Researcher: A tryptophan on a loop stands out at this site on the target, a bacterial YdhG-like domain-containing protein. The binder is a nanobody, numbered sequentially along its chain.

Target sequence: MPRPTTIAEYLQAAPREGQPHLRRLYALLKRVAPNAQEAIKWGNPFFVEPRFVFAFSAHKAHVNFVPSAASLAAFGEELKSYRTTQNMLQLPYDQPLPEDLIRRIAEHCVQTVSEREDAGFW

Starting nanobody: QVQLVESGGGSVQAGGSLRLSCAASGKIDSNYVMGWFRQAPGKEREGVAALILRDGTTYYADSVKGRFTVSLDNAKNTVYLQMNSLKPEDTALYYCAAVDSDDAVLFILGYAPYWGQGTQVTVSA

This is the structural model for those sequences.
Amino acid sequence: MPRPTTIAEYLQAAPREGQPHLRRLYALLKRVAPNAQEAIKWGNPFFVEPRFVFAFSAHKAHVNFVPSAASLAAFGEELKSYRTTQNMLQLPYDQPLPEDLIRRIAEHCVQTVSEREDAGFW
Amino acid sequence: QVQLVESGGGSVQAGGSLRLSCAASGKIDSNYVMGWFRQAPGKEREGVAALILRDGTTYYADSVKGRFTVSLDNAKNTVYLQMNSLKPEDTALYYCAAVDSDDAVLFILGYAPYWGQGTQVTVSA
Repeated sequence: MPRPTTIAEYLQAAPREGQPHLRRLYALLKRVAPNAQEAIKWGNPFFVEPRFVFAFSAHKAHVNFVPSAASLAAFGEELKSYRTTQNMLQLPYDQPLPEDLIRRIAEHCVQTVSEREDAGFW
Repeated sequence: QVQLVESGGGSVQAGGSLRLSCAASGKIDSNYVMGWFRQAPGKEREGVAALILRDGTTYYADSVKGRFTVSLDNAKNTVYLQMNSLKPEDTALYYCAAVDSDDAVLFILGYAPYWGQGTQVTVSA
């Protein structure tokens, strides 16, 4: 069984319970970064323009949204009711997707990608 | 707290093989992703291979697929990188890394809190 090579294929293969959240998240991220290249990196969806902008990963009961660490930190006050790490926002499938918050974080990623200090692809 | 110690680096002619080892001390469990990065002089650090400890899933950079194999010895708390059919462009300092999260995205992005000191691999033509 071949691994997904596009984000559309990835969503189709994702846990059934998560597909509504994942489709909504994907559509939102496409609107925020319409010119970004979409890629599957080591089994996970990435948006790249020309560097890493944001990514996400589907799990059994949640999706992890992975913006830049700086963009996630910029929204810390609004994220206090969510599970986060330095680099991830955890979005359970049994809770409403906070689309406005995710959109604003994603916009911050796009607006700041050219200012990142790392010189590599990531 | 986890400490990682790599070994097995060295010099080899093109076409040769090496096996790198990364011994982990401290608590490593199924919630980890472990694997390897490399950095050649004047180049960006790049991911080489990763292993998700929970289910044994492996990932490889396109440049090493079919030539390199990452594996785990649970009893020894050690991750290996078997490198076959080595090429001069594989010359680099190889780092073991570990993330206390079974999500490979963090590993891909180099967001690992635990890194070894590196072991040099040199492949001559």

How do they meet?

Modeller: The structures and every shift in binding here come from computation, not measurement. That tryptophan, the target's W42, is surrounded by the nanobody's A50 and Y59 from CDR2 and F107 and I108 from CDR3, and hydrogen-bonds to the backbone of framework Y60. Elsewhere in CDR3, V105 and L109 cover a patch around the target's F46, L106 and Y111 lie against its N87, and D103 hydrogen-bonds to its S57, H59 and N64.

Researcher: What does T58V+D103G+L106Y+Y111L do to the nanobody?

Modeller: Computed binding goes down sharply, and no reliable pose emerges. Glycine cannot make D103's side-chain hydrogen bonds, and both residues resting on the target's N87 change, but the blame cannot be divided.

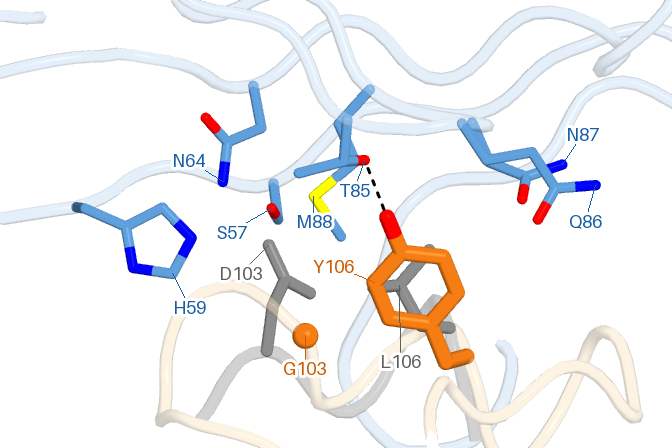
L106Y and D103G near the target's S57, H59, N64, N87 and M88, with old side chains gray, new ones orange and target residues blue. These views use one predicted model apiece and draw its polar contacts as dashes; the description keeps to bonds found in a majority of the models.

Researcher: And T57I+Y59V+D103F+Y111R?

Modeller: That candidate is expected to hurt. F103 still touches the target's M88, but its ring cannot replace the aspartate's hydrogen bonds. V59 stays on the target's W42, while R111 only grazes N87. The pose moves, and the nanobody's L109 leaves the target's F46.

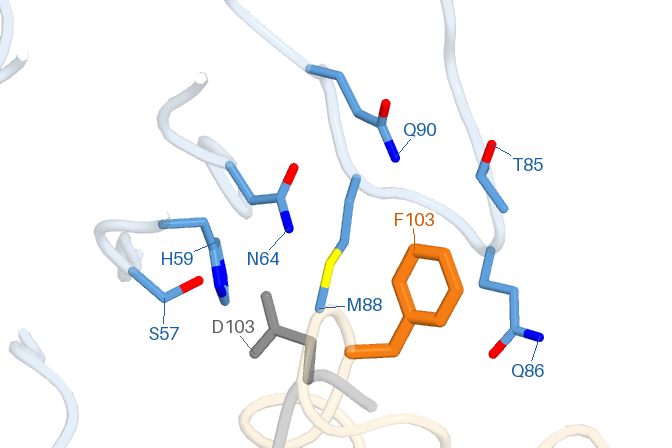
D103F with the target's S57, H59, N64 and M88.

Researcher: How about Y59D+D103H+I108W+L109M?

Modeller: It is computed to be unfavorable. There are new contacts: D59 forms a salt bridge with the target's R3, W108 reaches its K41, and M109 adds its F121. But position 103 loses its hydrogen bonds, as does the nanobody's Y60, and the gains apparently do not cover the costs.

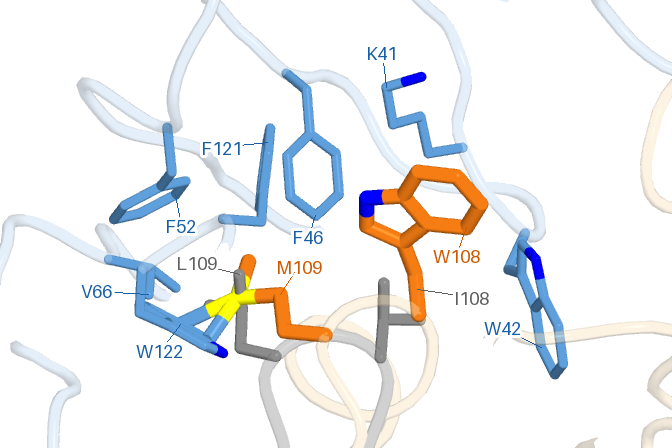
L109M and I108W among the target's K41, W42, F46, F52, F121 and W122.

Researcher: What happens with Y59M+D103L+L106V+I108F?

Modeller: This is predicted to be strongly deleterious, with no dependable placement on the target. Leucine puts a nonpolar group where D103 meets polar partners, and both Y59 and I108 change against the target's W42. Either disturbance could contribute.

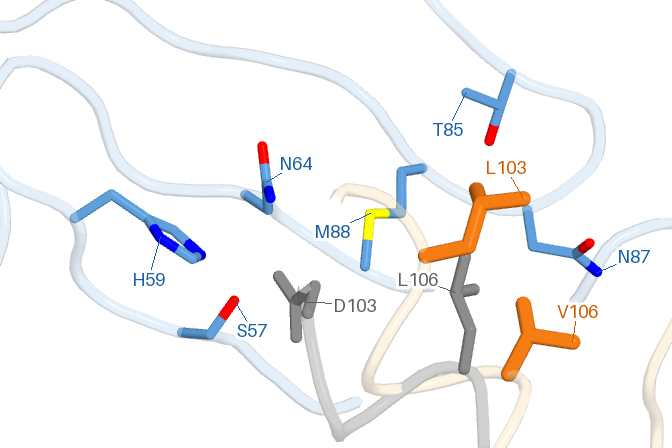
D103L and L106V overlaid on the earlier pose, near the target's S57, H59, N64, N87 and M88.

Researcher: What about I108A alone?

Modeller: It is predicted to be neutral. Alanine still touches the target's W42 and F46, though the backbone hydrogen bond from the nanobody's Y60 goes. Isoleucine's extra bulk seems dispensable. The starting design remains the current lead.

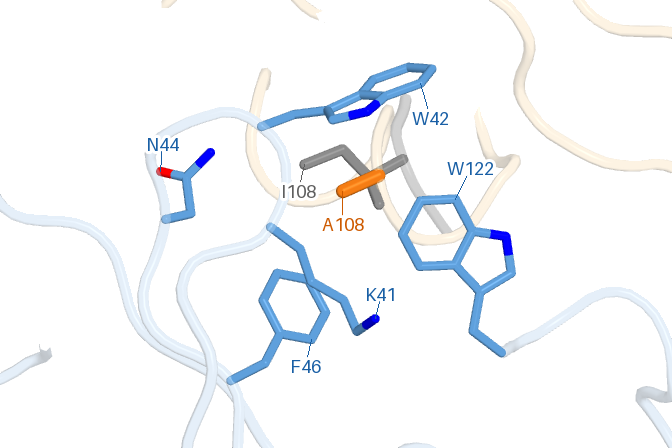
I108A beside the target's W42 and F46.

Researcher: How does A50G+Y59R+D103F+F107Y fare?

Modeller: It is expected to hurt badly, and its pose is uncertain. A50, Y59 and F107 all line the space around the target's W42, so removing a methyl while adding a charge and a hydroxyl may spoil that fit. D103's carboxylate also goes.

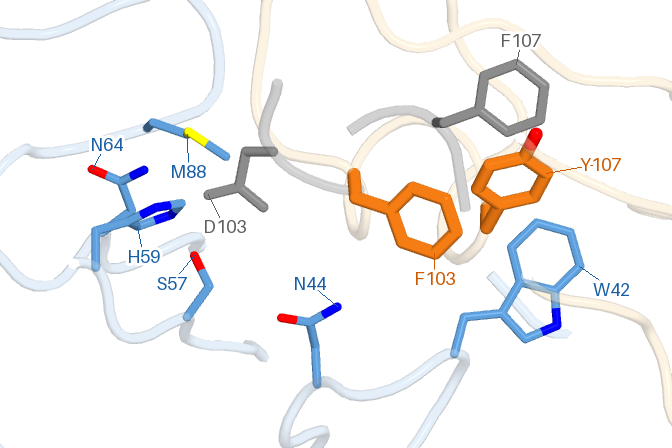
D103F and F107Y superimposed on the earlier pose, with the target's W42, S57, H59 and N64.

Researcher: And A50S+Y59L+I108T+L109P?

Modeller: Computed binding drops steeply, leaving no trustworthy pose to inspect. Serine and threonine bring hydroxyls to positions facing the target's W42. Proline could bend CDR3 and cannot match L109's reach toward the target's F46, F52 and W122.

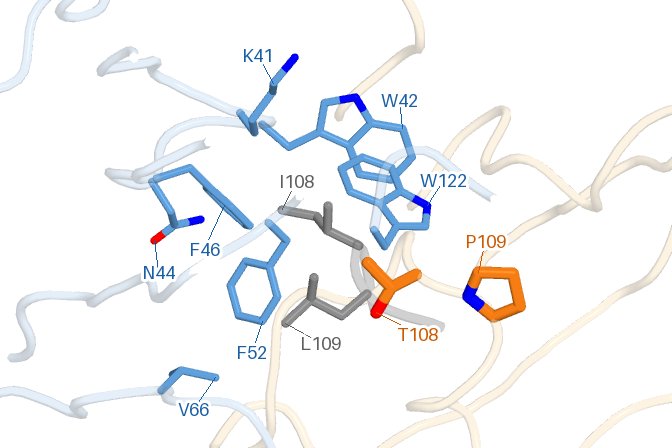
I108T and L109P placed on the earlier pose, near the target's W42, F46, F52 and W122.

Researcher: What comes of D102E+A104L+I108A+Y111K?

Modeller: This is predicted to be beneficial, and becomes the current lead. Where D102 only brushes the target's H59, the longer E102 packs against it and makes a backbone hydrogen bond. L104 grazes the target's W42 and N44, K111 keeps contact with its N87, and V105 gains its S57. Meanwhile D103 gives up its bonds to the target's S57 and H59, so those appear dispensable here. I108A is neutral alone, which points to the other mutations or the combination.

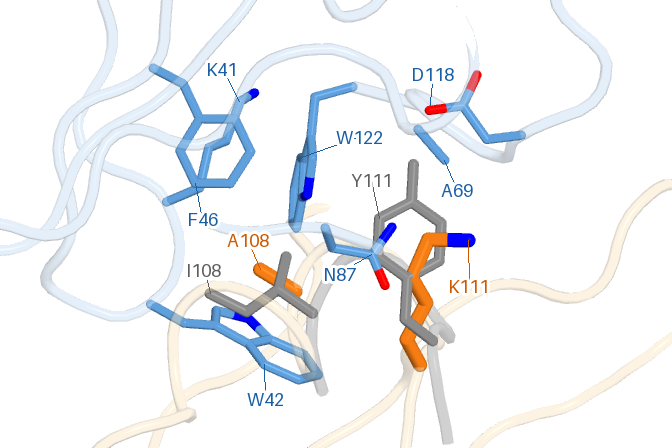
I108A and Y111K with the target's W42, F46 and N87.

Researcher: From there, what does E102L+L106K+A108V+L109Y do?

Modeller: It is computed to be highly unfavorable and finds no convincing pose. Lysine puts a charge where L106 rests on the target's M88, tyrosine may crowd its F46 and F52, and the glutamate beside its H59 is gone. None of these is isolated.

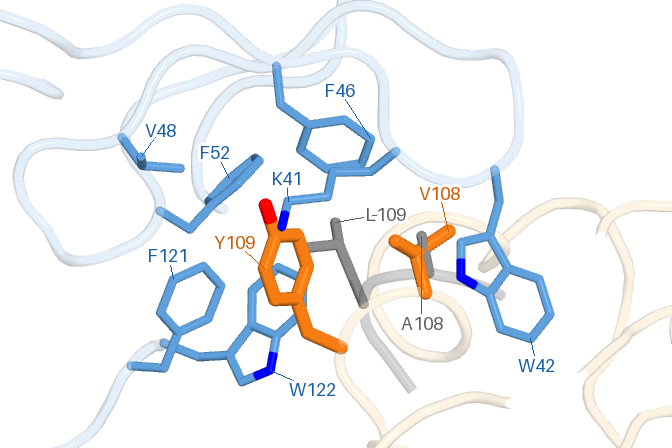
L109Y and A108V near the target's W42, F46, F52 and W122.

Researcher: And F107L by itself?

Modeller: Computed binding goes up, so F107L joins the current lead. Leucine packs against the target's W42 as phenylalanine does, and the nanobody's L109 regains contact with the target's W122. An aromatic partner is evidently unnecessary at 107, and the smaller side chain may let CDR3 settle better.

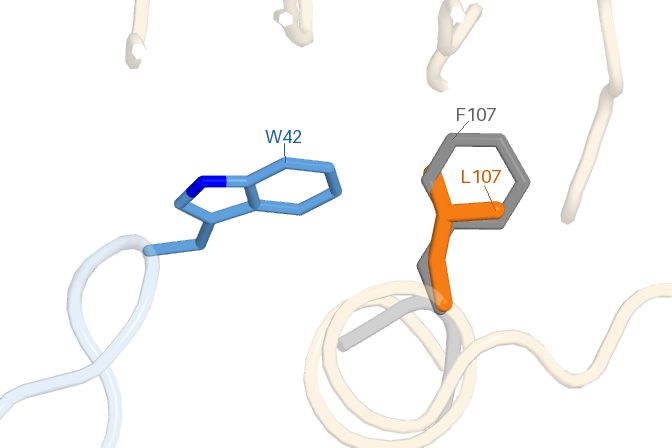
F107L next to the target's W42.

Researcher: What about T58W+Y59S+L104I+V105A?

Modeller: That is expected to hurt considerably. In the current lead, V105 spans the target's N44, F46, S57 and V66, whereas alanine reaches only N44. Serine at 59 hardly meets the target's W42, which tyrosine covers along with G43. W58 keeps the backbone hydrogen bond to the target's R3, but D103 and L106 leave its M88. Lost packing is the likely cost.

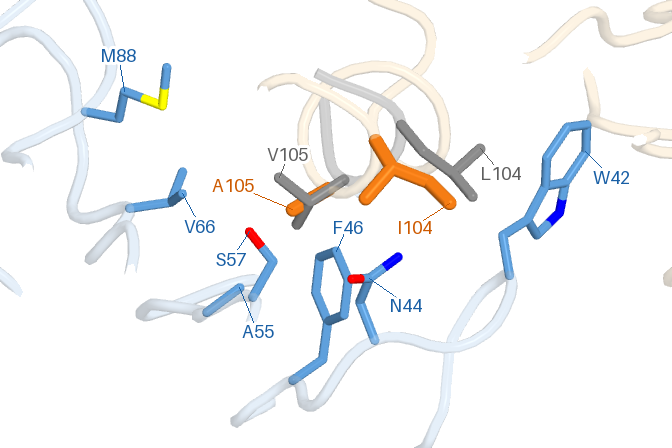
V105A and L104I by the target's W42, N44, F46, S57 and V66.

Researcher: Does L53W change anything?

Modeller: Computed binding stays about level. Neither leucine nor tryptophan at this CDR2 position makes lasting contact with the target. The nanobody's E102 loses a hydrogen bond to the target's N64 at no apparent cost. The current lead stands.

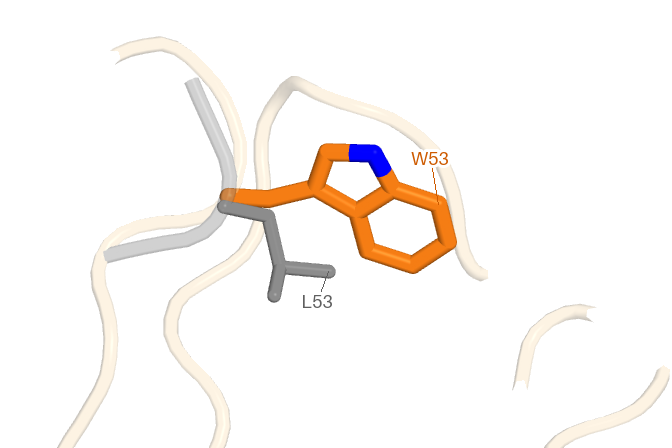
L53W, with no target residue close enough to draw.

Researcher: How about E102R+L104I+V105P+A108P?

Modeller: The combination is predicted to be severely deleterious, with no settled pose. Prolines at 105 and 108 may distort the stretch of CDR3 covering the target's F46. Arginine also reverses the charge of E102, which in the current lead hydrogen-bonds to the target's H62 and N64.

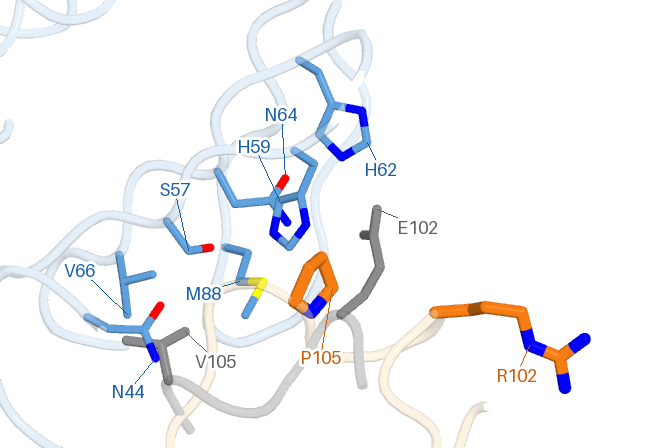
V105P and E102R overlaid on the earlier pose, near the target's N44, S57, H62, N64 and V66.

Researcher: And D103I+L107I+L109F+K111R?

Modeller: Computed binding falls a long way, and the complex cannot be placed with confidence. Isoleucine branches closer to the backbone than leucine and may fit the target's W42 differently, while F109 adds bulk among its aromatic rings. D103, by now only packing on the target's M88, loses its charge too. The cause stays open.

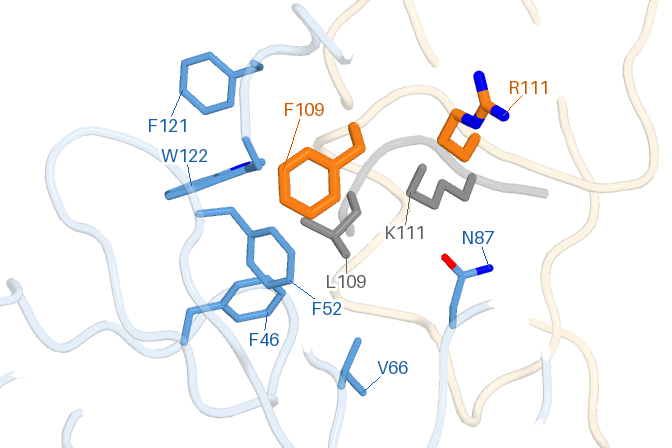
L109F and K111R superimposed on the earlier pose, with the target's F46, F52, N87 and W122.

Researcher: What does Y59L+D103G+A108R+K111A give?

Modeller: It is computed to be very unfavorable, without a credible pose. Arginine brings a long, charged side chain to where A108 meets the target's W42 and F46, close to its positive K41. Losing Y59's ring or loosening CDR3 with glycine could also matter.

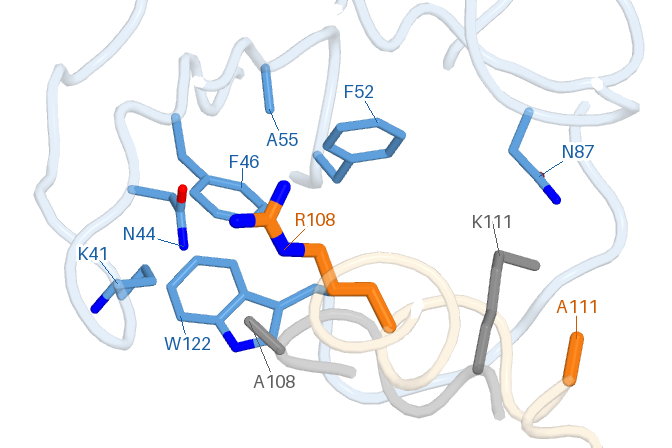
A108R and K111A placed on the earlier pose, near the target's K41, F46 and N87.

Researcher: How does T58R+Y59N+L104F+A108H compare?

Modeller: It is expected to hurt a great deal. F104 spreads over the target's W42, N44, F46, S57 and V66, and H108 hydrogen-bonds to W42, but in a shifted pose. Position 58 loses the target's R3, position 59 moves from its W42 to W122, and V105 leaves its N44. The larger side chains may be displacing a better arrangement.

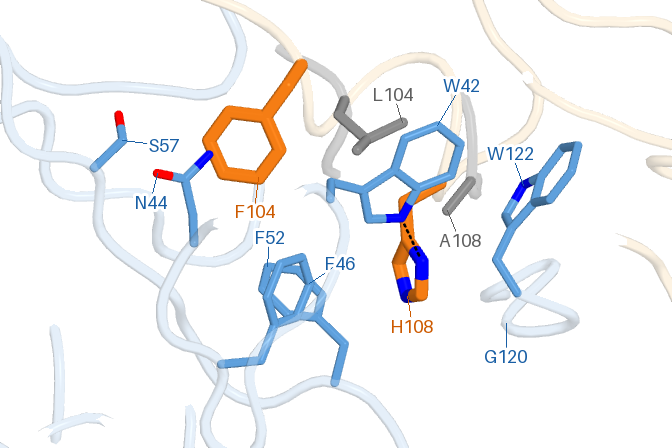
A108H and L104F with the target's W42, N44, F46 and F52, the old binder laid onto the new pose.

Researcher: And L109K alone?

Modeller: It is predicted to be strongly deleterious. Lysine still lies against the target's F46 and F52 but loses W122. This single mutation accounts for the whole drop, probably because a charged amine is costly to bury in that aromatic patch.

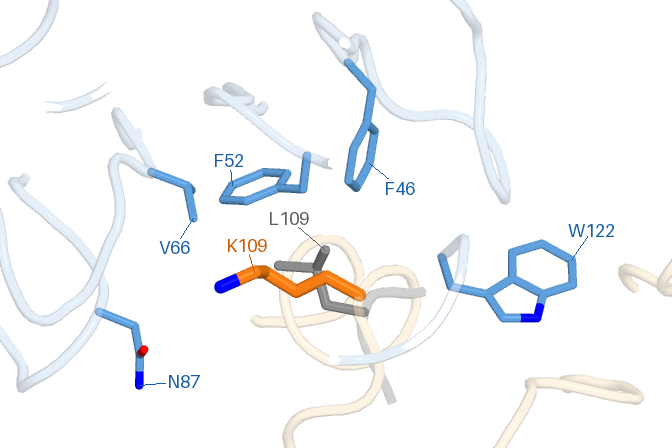
L109K among the target's F46, F52 and W122.

Researcher: What about V33A+L53W+T57I+D100P?

Modeller: It is expected to help, and becomes the current lead. Positions 33, 53 and 100 have no persistent target contact before or after, and I57, like threonine, just skims the target's R3. E102 even loses its packing on the target's H59 and its bonds to H62 and N64. The contacts do not explain the gain. Proline might steady CDR3, but that is conjecture.

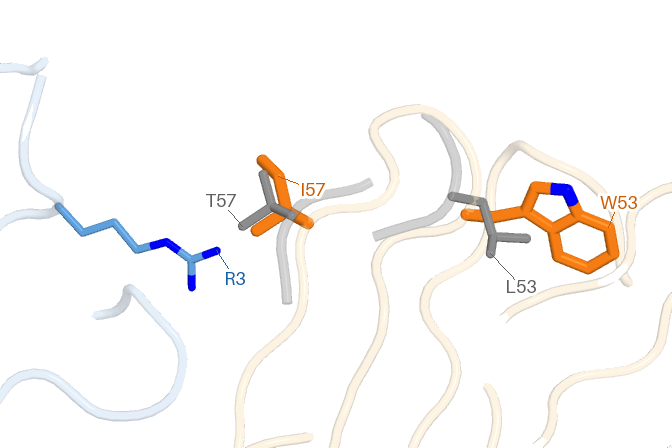
T57I and L53W with the target's R3.

Researcher: Where does that leave the design?

Modeller: That candidate is the best overall, with a confidently modelled interface and predicted binding far above the start. It carries V33A+L53W+T57I+D100P+D102E+A104L+F107L+I108A+Y111K.

Final nanobody: QVQLVESGGGSVQAGGSLRLSCAASGKIDSNYAMGWFRQAPGKEREGVAALIWRDGITYYADSVKGRFTVSLDNAKNTVYLQMNSLKPEDTALYYCAAVPSEDLVLLALGKAPYWGQGTQVTVSA

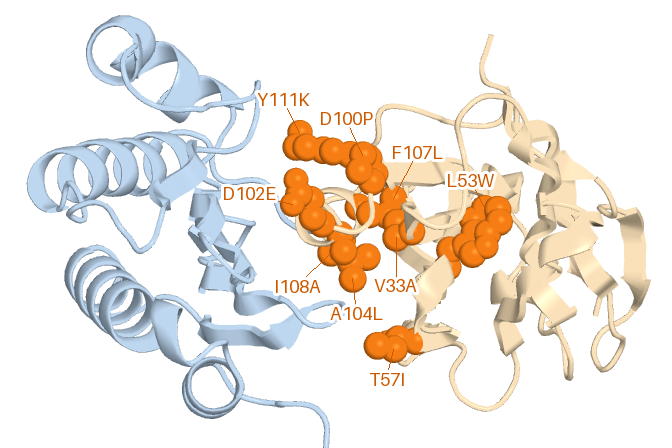
The final complex, with the target pale blue, the nanobody pale orange and side chains that differ from the start as orange spheres.

Researcher: So what does this target want from a binder?

Modeller: The predictions favor a largely nonpolar cradle for its W42, built from the nanobody's F37, A50, Y59, L107 and A108. Leucine beats phenylalanine at 107, and alanine suffices at 108. They also favor medium aliphatic side chains nearby: V105 over the target's N44, F46, S57 and V66, L106 on its N87 and M88, and L109 against its F46 and F52. At the edges, T58 and E102 make backbone hydrogen bonds to the target's R3 and H59.

The clearest thing to avoid is lysine at 109. Keeping Y59 and D103 and avoiding prolines or bulky residues in the contacting stretch of CDR3 also looks prudent, although those changes only ever appear alongside other mutations.